Substitutions in an antibody Fv designed against ATG10

The target was the ubiquitin-like-conjugating enzyme ATG10 from Bursaphelenchus, or possibly one domain of it: MKFSEEKFNHDLVEFVRKYNTSHDDNFKLILAPENPSALQSRTHSAELRTFLPLNSTPCVRLLSIVYNKIYGCPQLFFNFYSENGQLIVIDKIRQALMTPDNENFWSFISQNEHPDKGIAFYNIHPCKTVEFFDELEENVDSNTILYWLSVFGAFLGLNLEAIAS

The starting Fv, numbered sequentially along each chain, was: VH: QVQLQQPGAELVKPGASVKLSCKASGYTFTSYYMNWVKQRPGQGLEWIGNINPKDGKTNYNEKFKRKATLTVDTSSSTAYMQLSSLTSDDSAVYYCVRIRGFVGGSAYWGQGTLVTVSA VL: DIVMTQAAPSVSVTPGESVSISCRSSKSEDPFLLFLGLYWFLQRPGQSPQLLIYRASKRASGVPDRFSGSGSGTAFTLRISRVEAEDVGVYYCLQGHKKLYTFGAGTKLELK

This is the structural model for those sequences.
């Protein structure tokens, strides 16, 4: 299944609204310009900062949802930062969060330049997102961001059960 | 409530064809694939194939590709499976089943249709 | 096509004890999709199958927490703790991959 930019924008706005109504931490929705230049994004993005412990150590988890034009799908970028602002390396994140149930997700993580922030973020390879949508045994007429994050956000501690109906 | 209604039994002659029905209710029929499963008496489950009711596209187990034909009638929310050139090996219970497994897990099974190929 | 192997055709267990049932996929190149597409079903005598586990490890609604699933690579396990009389039946794994599905041959659970 391939997302249009318009569908992505619509579903992201709806998802952010539902999430923020049901949770104490809130996505910041970043709207695309109405008349974007050739270098500006035509798609919205959203980011979520969450304060949480990682192996009993206070950390900030930053999630960023963007559209990947090459693959035609959403892409999840993430970083964890210590309380002094240092990037926590993937091996430490994995060590703290890996369970037998999420083991396969950790092999798909790479580090790439974030399209809007211009710095390195961890992310899940977009080919895995395309594979996921190609495997669905339902025609998703509802919010596709919710479907996607229910699978791809869980290994990072994102819990969407309150809005998964 | 999601329900899949199947006739209880069909008695058919060798060499004939039979068309089994599965009437869906309690959900949007075109939103989910419909799967078909065979079970011979005292034996295990075999997946036959599925169909996407939205566009009619089908996927088959290679073993059944020349035996089974899957169709839908969206106006009546009914899925069909035609079995051709029946032999005694085709005597079995045939289930329709709607499976959802990525966002929330559920499976709704019909009661099954017992097909008996006459001896 | 994928072949799903349940090596044990039956297991016997004393009520209140725990048991594990194994399932292995013949396909190894897509472990992420294999994990996401793995299901466990229970068929009690005279009944239609019931979904227990989806995505290898997630319990379907209404399934007791004494049922759990796990997997690594191509190997998958259903664990049943504190086995009860109602757990008697045949357990099937089901692998979905690229819109095609394959059942294992089943493992019958019996009480001692």
């Amino acid at each position: 299944m391939k997302f249009s930019e318009e569908k992505f924008n619509h579903d992201l706005v709806e998802f952010v609204r539902k999430y923020n109504t049901s949770h104490d931490d809130n996505f910041k929705l970043i709207l695309a310009p109405e008349n974007p230049s050739a270098l500006q994004s035509r798609t919205h993005s959203a980011e979520l900062r969450t304060f949480l412990p990682l192996n009993s150590t206070p950390c900030v988890r930053l999630l960023s949802i963007v559209y990947n034009k090459i693959y035609g799908c959403p892409q999840l970028f993430f970083n964890f930062y210590s309380e002094n602002g240092q990037l926590i390396v993937i091996d430490k994140i994995r060590q703290a969060l890996m369970t037998p149930d999420n083991e396969n997700f950790w092999s798909f993580i790479s580090q790439n330049e974030h399209p809007d922030k211009g710095i390195a973020f961890y992310n899940i390879h977009p080919c895995k997102t395309v594979e996921f949508f190609d495997e669905l045994e339902e025609n998703v007429d509802s919010n596709t961001i919710l479907y996607w994050l229910s699978v791809f956000g869980a290994f990072l501690g994102l819990n969407l059960e309150a809005i998964a109906s | 409530q999601v329900q899949l209604q199947q006739p209880g039994a069909e008695l058919v002659k060798p060499g004939a064809s039979v068309k089994l029905s599965c009437k869906a209710s309690g959900y949007t029929f075109t939103s989910y694939y419909m799967n078909w499963v065979k079970q011979r008496p005292g034996q295990g489950l075999e997946w036959i194939g599925n169909i996407n009711p939205k566009d009619g596209k089908t996927n088959y187990n290679e073993k059944f590709k020349r035996k089974a034909t899957l169709t839908v009638d969206t106006s009546s929310s009914t899925a069909y499976m035609q079995l051709s050139s029946l032999t005694s090996d085709d005597s079995a219970v045939y289930y329709c089943v709607r499976i959802r497994g990525f966002v929330g897990g559920s499976a709704y099974w019909g009661q099954g249709t017992l097909v008996t190929v006459s001896a | 096509d994928i072949v799903m192997t349940q090596a044990a055709p039956s297991v016997s267990v004393t009520p209140g004890e725990s048991v594990s049932i194994s399932c292995r996929s013949s396909k190894s190149e897509d472990p992420f999709l294999l994990f996401l597409g793995l299901y466990w079903f229970l068929q009690r005598p005279g009944q239609s199958p019931q979904l227990l586990i989806y995505r290898a490890s997630k319990r379907a609604s209404g399934v007791p927490d004494r049922f759990s699933g796990s997997g690594s690579g191509t190997a998958f396990t259903l664990r049943i703790s504190r086995v009860e009389a109602e757990d008697v039946g045949v357990y099937y794994c089901l692998q979905g991959h690229k819109k095609l599905y394959t059942f294992g041959a089943g493992t019958k659970l019996e009480l001692k």

All structures and binding effects here were computed, and only experiments could confirm them.

The first variant carried heavy Val103→Leu in CDR-H3, and predicted affinity was essentially unchanged. Valine had rested against target Tyr147, and the longer leucine also reached target Leu146 and Ala164. The added hydrophobic contact brought no evident benefit, so the parent sequence kept valine.

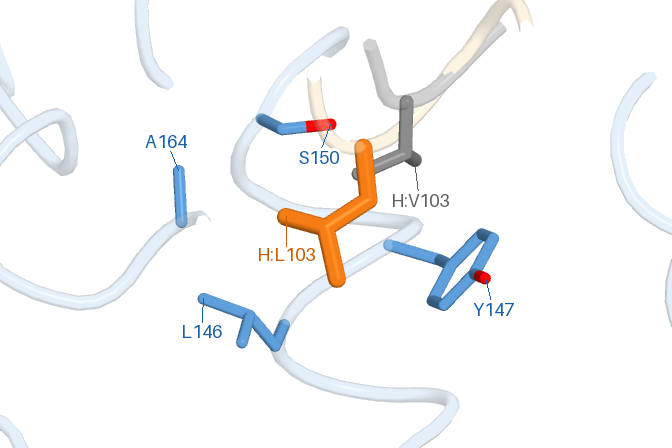
Heavy Val103→Leu, with the old side chain in gray, the new one in orange, and target Leu146, Tyr147, Ser150 and Ala164 in blue. Here and below, any dashes link polar atoms that lie close in one sampled model; the text goes by what most predictions agree on, which may be fewer bonds.

Heavy Thr30→Ile and Tyr33→Ser, made together in CDR-H1, were predicted to be tolerated. Heavy position 30 kept its hydrogen bond to target Asn139, as suits a bond made by the backbone. Serine only grazed target Glu137, where tyrosine had provided packing and a backbone hydrogen bond, and light Asp30 came near the similarly charged target Glu131. The contacts did not explain why this cost so little. Neither substitution was kept.

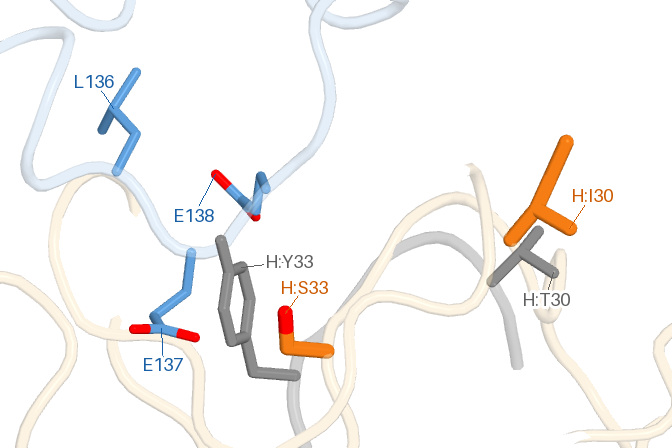
Heavy Thr30→Ile and Tyr33→Ser with target Leu136, Glu137 and Glu138.

With light Pro31→Ser and Phe32→Asn in CDR-L1, predicted affinity fell sharply. Proline had only brushed target Asn104, but phenylalanine had nestled among target Phe105, Phe108 and Phe152. The variant could not be placed reliably on the target and was dropped. A small polar asparagine probably suited that aromatic patch poorly, although losing proline may also have loosened the loop.

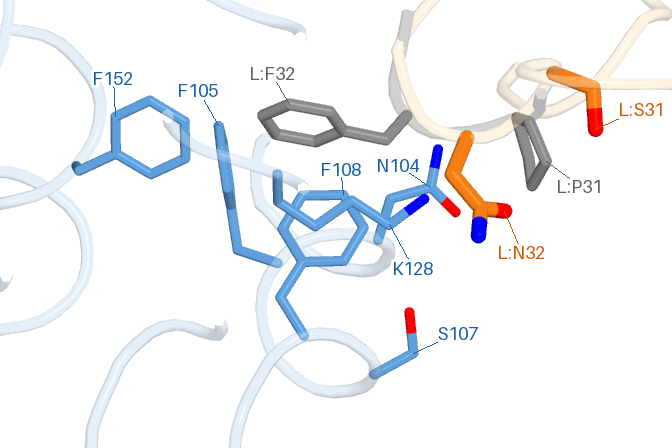
Light Pro31→Ser and Phe32→Asn with target Asn104, Phe105, Phe108 and Phe152.

Pairing heavy Ile99→Thr in CDR-H3 with light Arg55→His in CDR-L2 was predicted to be severely damaging. Threonine lost isoleucine's faint contact with target Glu137, and histidine scarcely reached target Val151, against which arginine had packed. The Fv shifted, forming new hydrogen bonds but giving up the backbone pairing of heavy Ser31 and Tyr33 with target Asn139 and Glu137. Either substitution could have been responsible, and both were discarded.

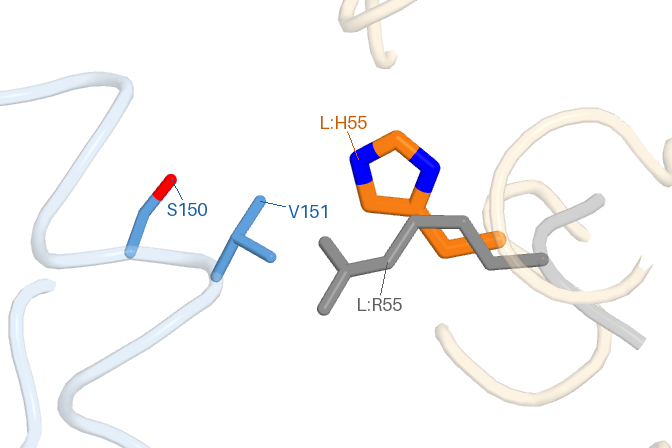
Light Arg55→His with target Ser150 and Val151.

Heavy Ser31→Arg in CDR-H1 left predicted affinity about level. The backbone hydrogen bond to target Asn139 survived, and arginine added a salt bridge to target Glu138, while light Lys58 formed another with target Asp101. The cost of drawing charged groups out of water may have offset their attraction. Serine stayed.

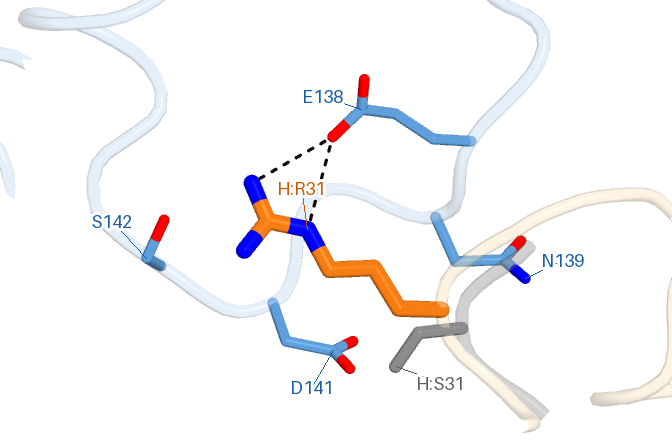
Heavy Ser31→Arg with target Glu138, Asn139 and Asp141.

Light His97→Tyr in CDR-L3 was predicted to be advantageous. Both rings made only glancing contact with target Glu135, so the contacts offered no explanation, though an effect on loop shape was possible. Light Tyr97 entered the parent sequence.

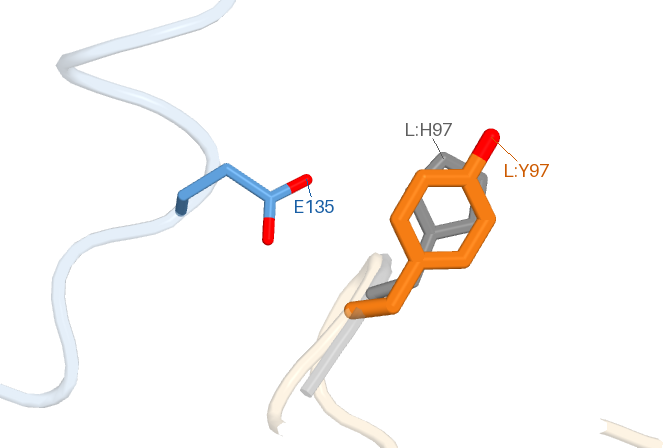
Light His97→Tyr with target Glu135.

When light Glu29→Asp in CDR-L1 was combined with light Arg55→Phe in CDR-L2, predicted affinity rose. Neither acidic residue had a lasting contact with the target. Phenylalanine kept arginine's packing against target Val151 and added target Phe105, plausibly because a neutral ring suited these nonpolar neighbors better than a charged group. Elsewhere, light Pro31 settled against target Phe108, light Phe35 moved from target Asp101 to Asn104, and heavy Ser31 gained a hydrogen bond to target Asp141. The credit could not be divided, and both substitutions were carried forward.

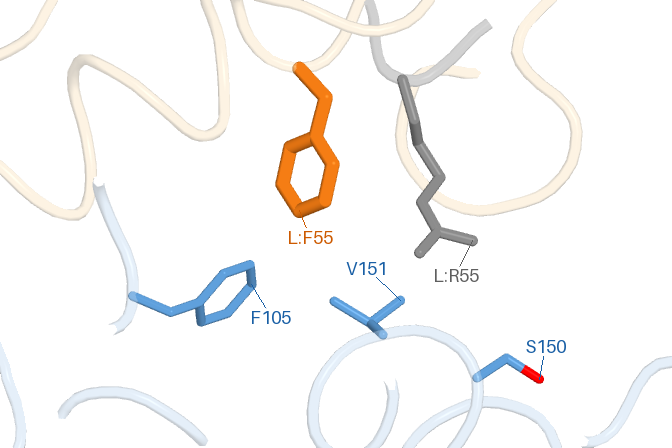
Light Arg55→Phe with target Phe105, Ser150 and Val151.

Heavy Phe102→Leu in CDR-H3 made predicted affinity fall. Phenylalanine had spanned target Phe132, Glu135 and Leu136, whereas leucine held only Glu135. Hydrophobic character alone was apparently insufficient without the ring's breadth. A new salt bridge between light Arg59 and target Asp101 did not compensate, and phenylalanine was retained.

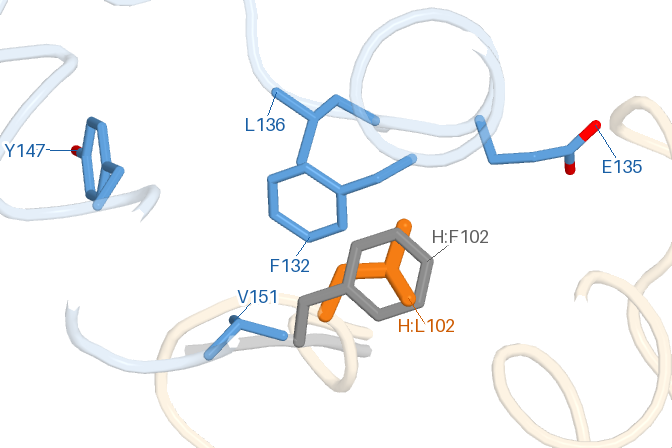
Heavy Phe102→Leu with target Phe132, Glu135 and Leu136.

Heavy Val103→Leu was tried on the updated parent sequence, and predicted affinity fell steeply. Leucine lay against target Ser150 in place of valine's partner, Tyr147. Neighboring heavy Phe102 traded target Glu135 for Tyr147, and light Pro31 lost its packing with target Phe108. Since the same substitution had been tolerated earlier, the intervening light-chain changes may have left less room for a longer side chain. Valine remained.

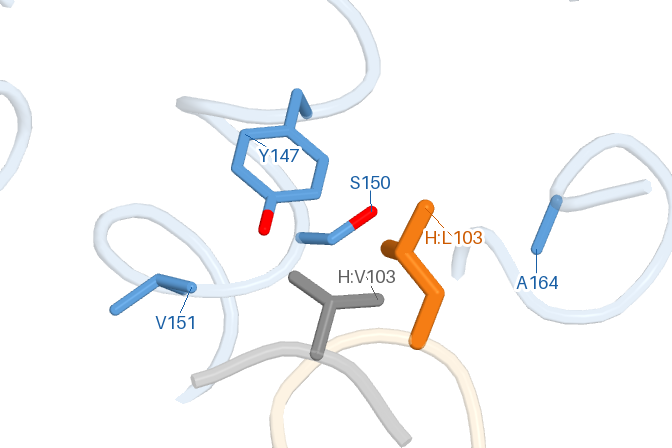
Heavy Val103→Leu with target Tyr147, Ser150, Val151 and Ala164.

Light Phe32→Tyr in CDR-L1 was predicted to be damaging. Phenylalanine had touched target Phe108, Lys128 and Phe152, but tyrosine kept only Phe108, and the backbone of light Gly71 lost its hydrogen bond to target Asn104. As with asparagine earlier, a polar group seemed unwelcome in this largely aromatic patch. The variant was set aside.

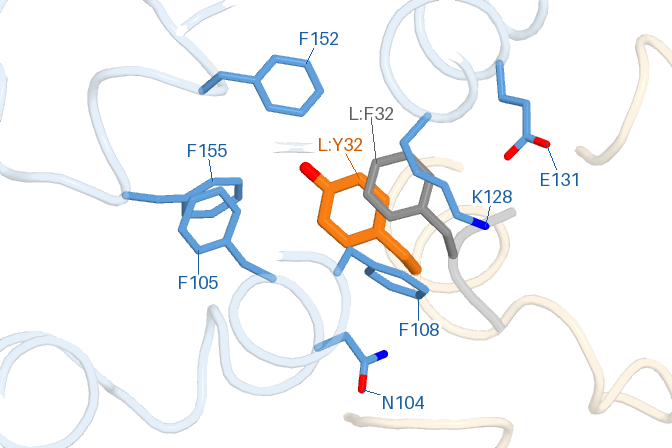
Light Phe32→Tyr with target Phe105, Phe108, Lys128 and Phe152.

A variant with heavy Phe102→Trp in CDR-H3 and light Asp30→Tyr in CDR-L1 showed a large fall in predicted affinity. Replacing aspartate removed a negative charge near target Glu131, yet no dependable bound structure emerged. Tryptophan may have been too bulky for phenylalanine's place beside target Phe132 and Leu136, or tyrosine may have disturbed its own loop. Neither was adopted.

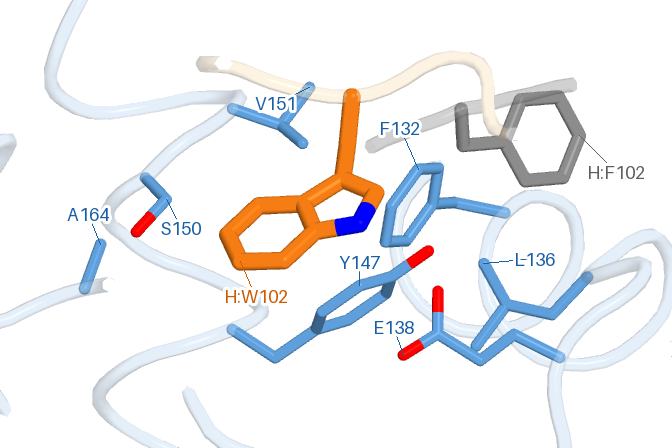
Heavy Phe102→Trp with target Phe132, Leu136, Tyr147 and Val151.

Light Phe55→Arg and Tyr97→His restored two starting residues, and predicted affinity fell. Arginine merely skimmed target Ser150 and Val151, where phenylalanine had packed against Phe105 and Val151. Light position 97 stayed in marginal contact with target Glu135. Light Asp29 was still present, suggesting that it could not deliver the earlier gains alone. The parent sequence kept both aromatic residues.

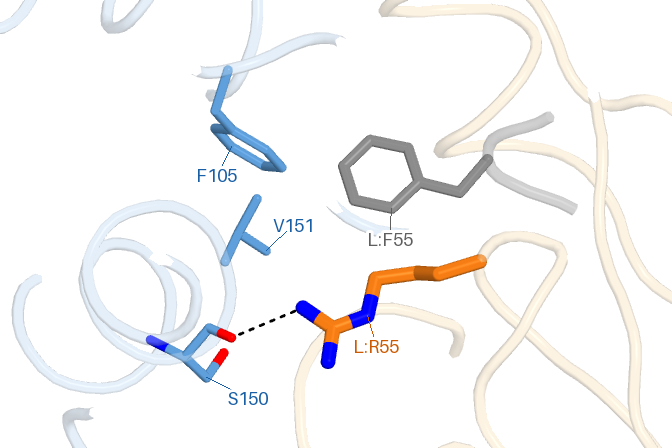
Light Phe55→Arg with target Phe105, Ser150 and Val151.

In CDR-L3, light Gly96→Trp was predicted to be highly damaging. Glycine had hardly touched target Glu135, while tryptophan pressed against Glu135, Leu136 and Glu137. However, the Fv moved, and heavy Tyr33, Lys54 and Phe102 lost contacts with target Glu137, Asn139 and Glu135, respectively. The large ring probably made room for itself at the heavy chain's expense, and glycine was kept.

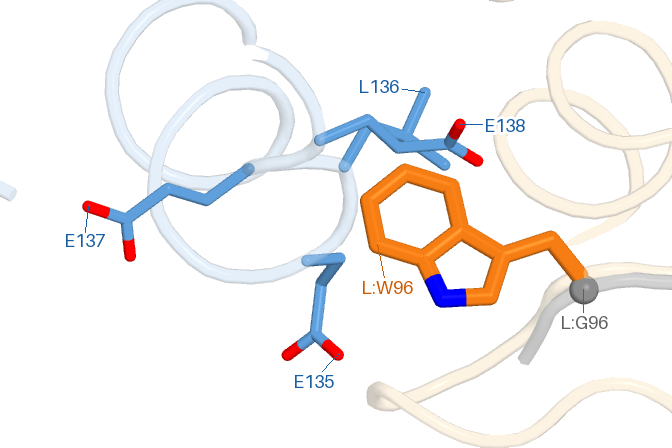
Light Gly96→Trp, with the old binder overlaid on the new pose, beside target Glu135, Leu136, Glu137 and Glu138.

With heavy Gly101→Gln in CDR-H3, predicted affinity rose. Glycine had made no consistent target contact. Glutamine hydrogen-bonded to the backbone of target Glu135 and Glu137 and packed against Leu136 and Glu137. Its amide, which can both donate and accept hydrogen bonds, likely suited this accessible stretch of backbone. Heavy Val103 also gained contact with target Ser150, although heavy Arg100 and Phe102 lost some packing. The substitution joined the parent sequence.

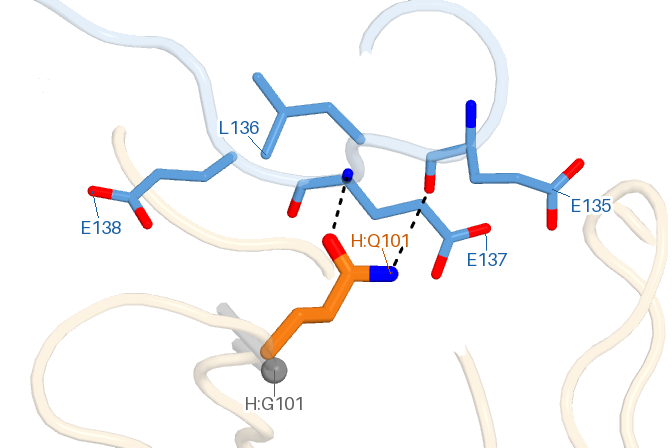
Heavy Gly101→Gln with target Glu135, Leu136, Glu137 and Glu138.

The best design overall combined heavy Gly101→Gln with light Glu29→Asp, Arg55→Phe and His97→Tyr. Its interface was modelled with confidence, and its predicted affinity was far above that of the starting Fv.

Its sequence was: VH: QVQLQQPGAELVKPGASVKLSCKASGYTFTSYYMNWVKQRPGQGLEWIGNINPKDGKTNYNEKFKRKATLTVDTSSSTAYMQLSSLTSDDSAVYYCVRIRQFVGGSAYWGQGTLVTVSA VL: DIVMTQAAPSVSVTPGESVSISCRSSKSDDPFLLFLGLYWFLQRPGQSPQLLIYFASKRASGVPDRFSGSGSGTAFTLRISRVEAEDVGVYYCLQGYKKLYTFGAGTKLELK

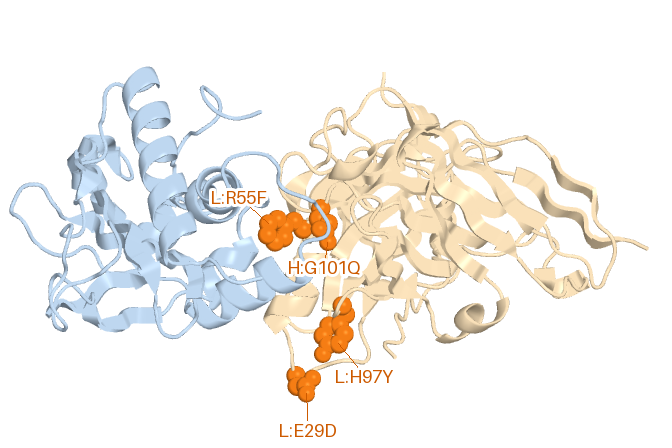
The whole final complex, with the target in pale blue, the binder in pale orange and side chains that differ from the start as orange spheres.

Along the target's acidic stretch from Glu135 to Asp141, the predictions favored hydrogen-bonding partners. Heavy Gln101 reached the target backbone, heavy Asn50 and light Tyr101 bonded to target Glu137, and heavy Thr30, Ser31 and Asn52 held target Asn139. Heavy Arg100 supplied a salt bridge to target Glu138, but another arginine nearby added no predicted benefit.

On the target's hydrophobic helices, the predictions favored phenylalanine: heavy Phe102 against target Phe132 and Leu136, light Phe32 against target Phe108 and Phe152, and light Phe55 against target Phe105 and Val151, though the last was never changed alone. They also favored tyrosine at light 97, for unclear reasons. They disfavored polar groups at light 32, a smaller aliphatic residue at heavy 102, a bulky ring at light 96 and, once the light chain had changed, leucine in place of valine at heavy 103.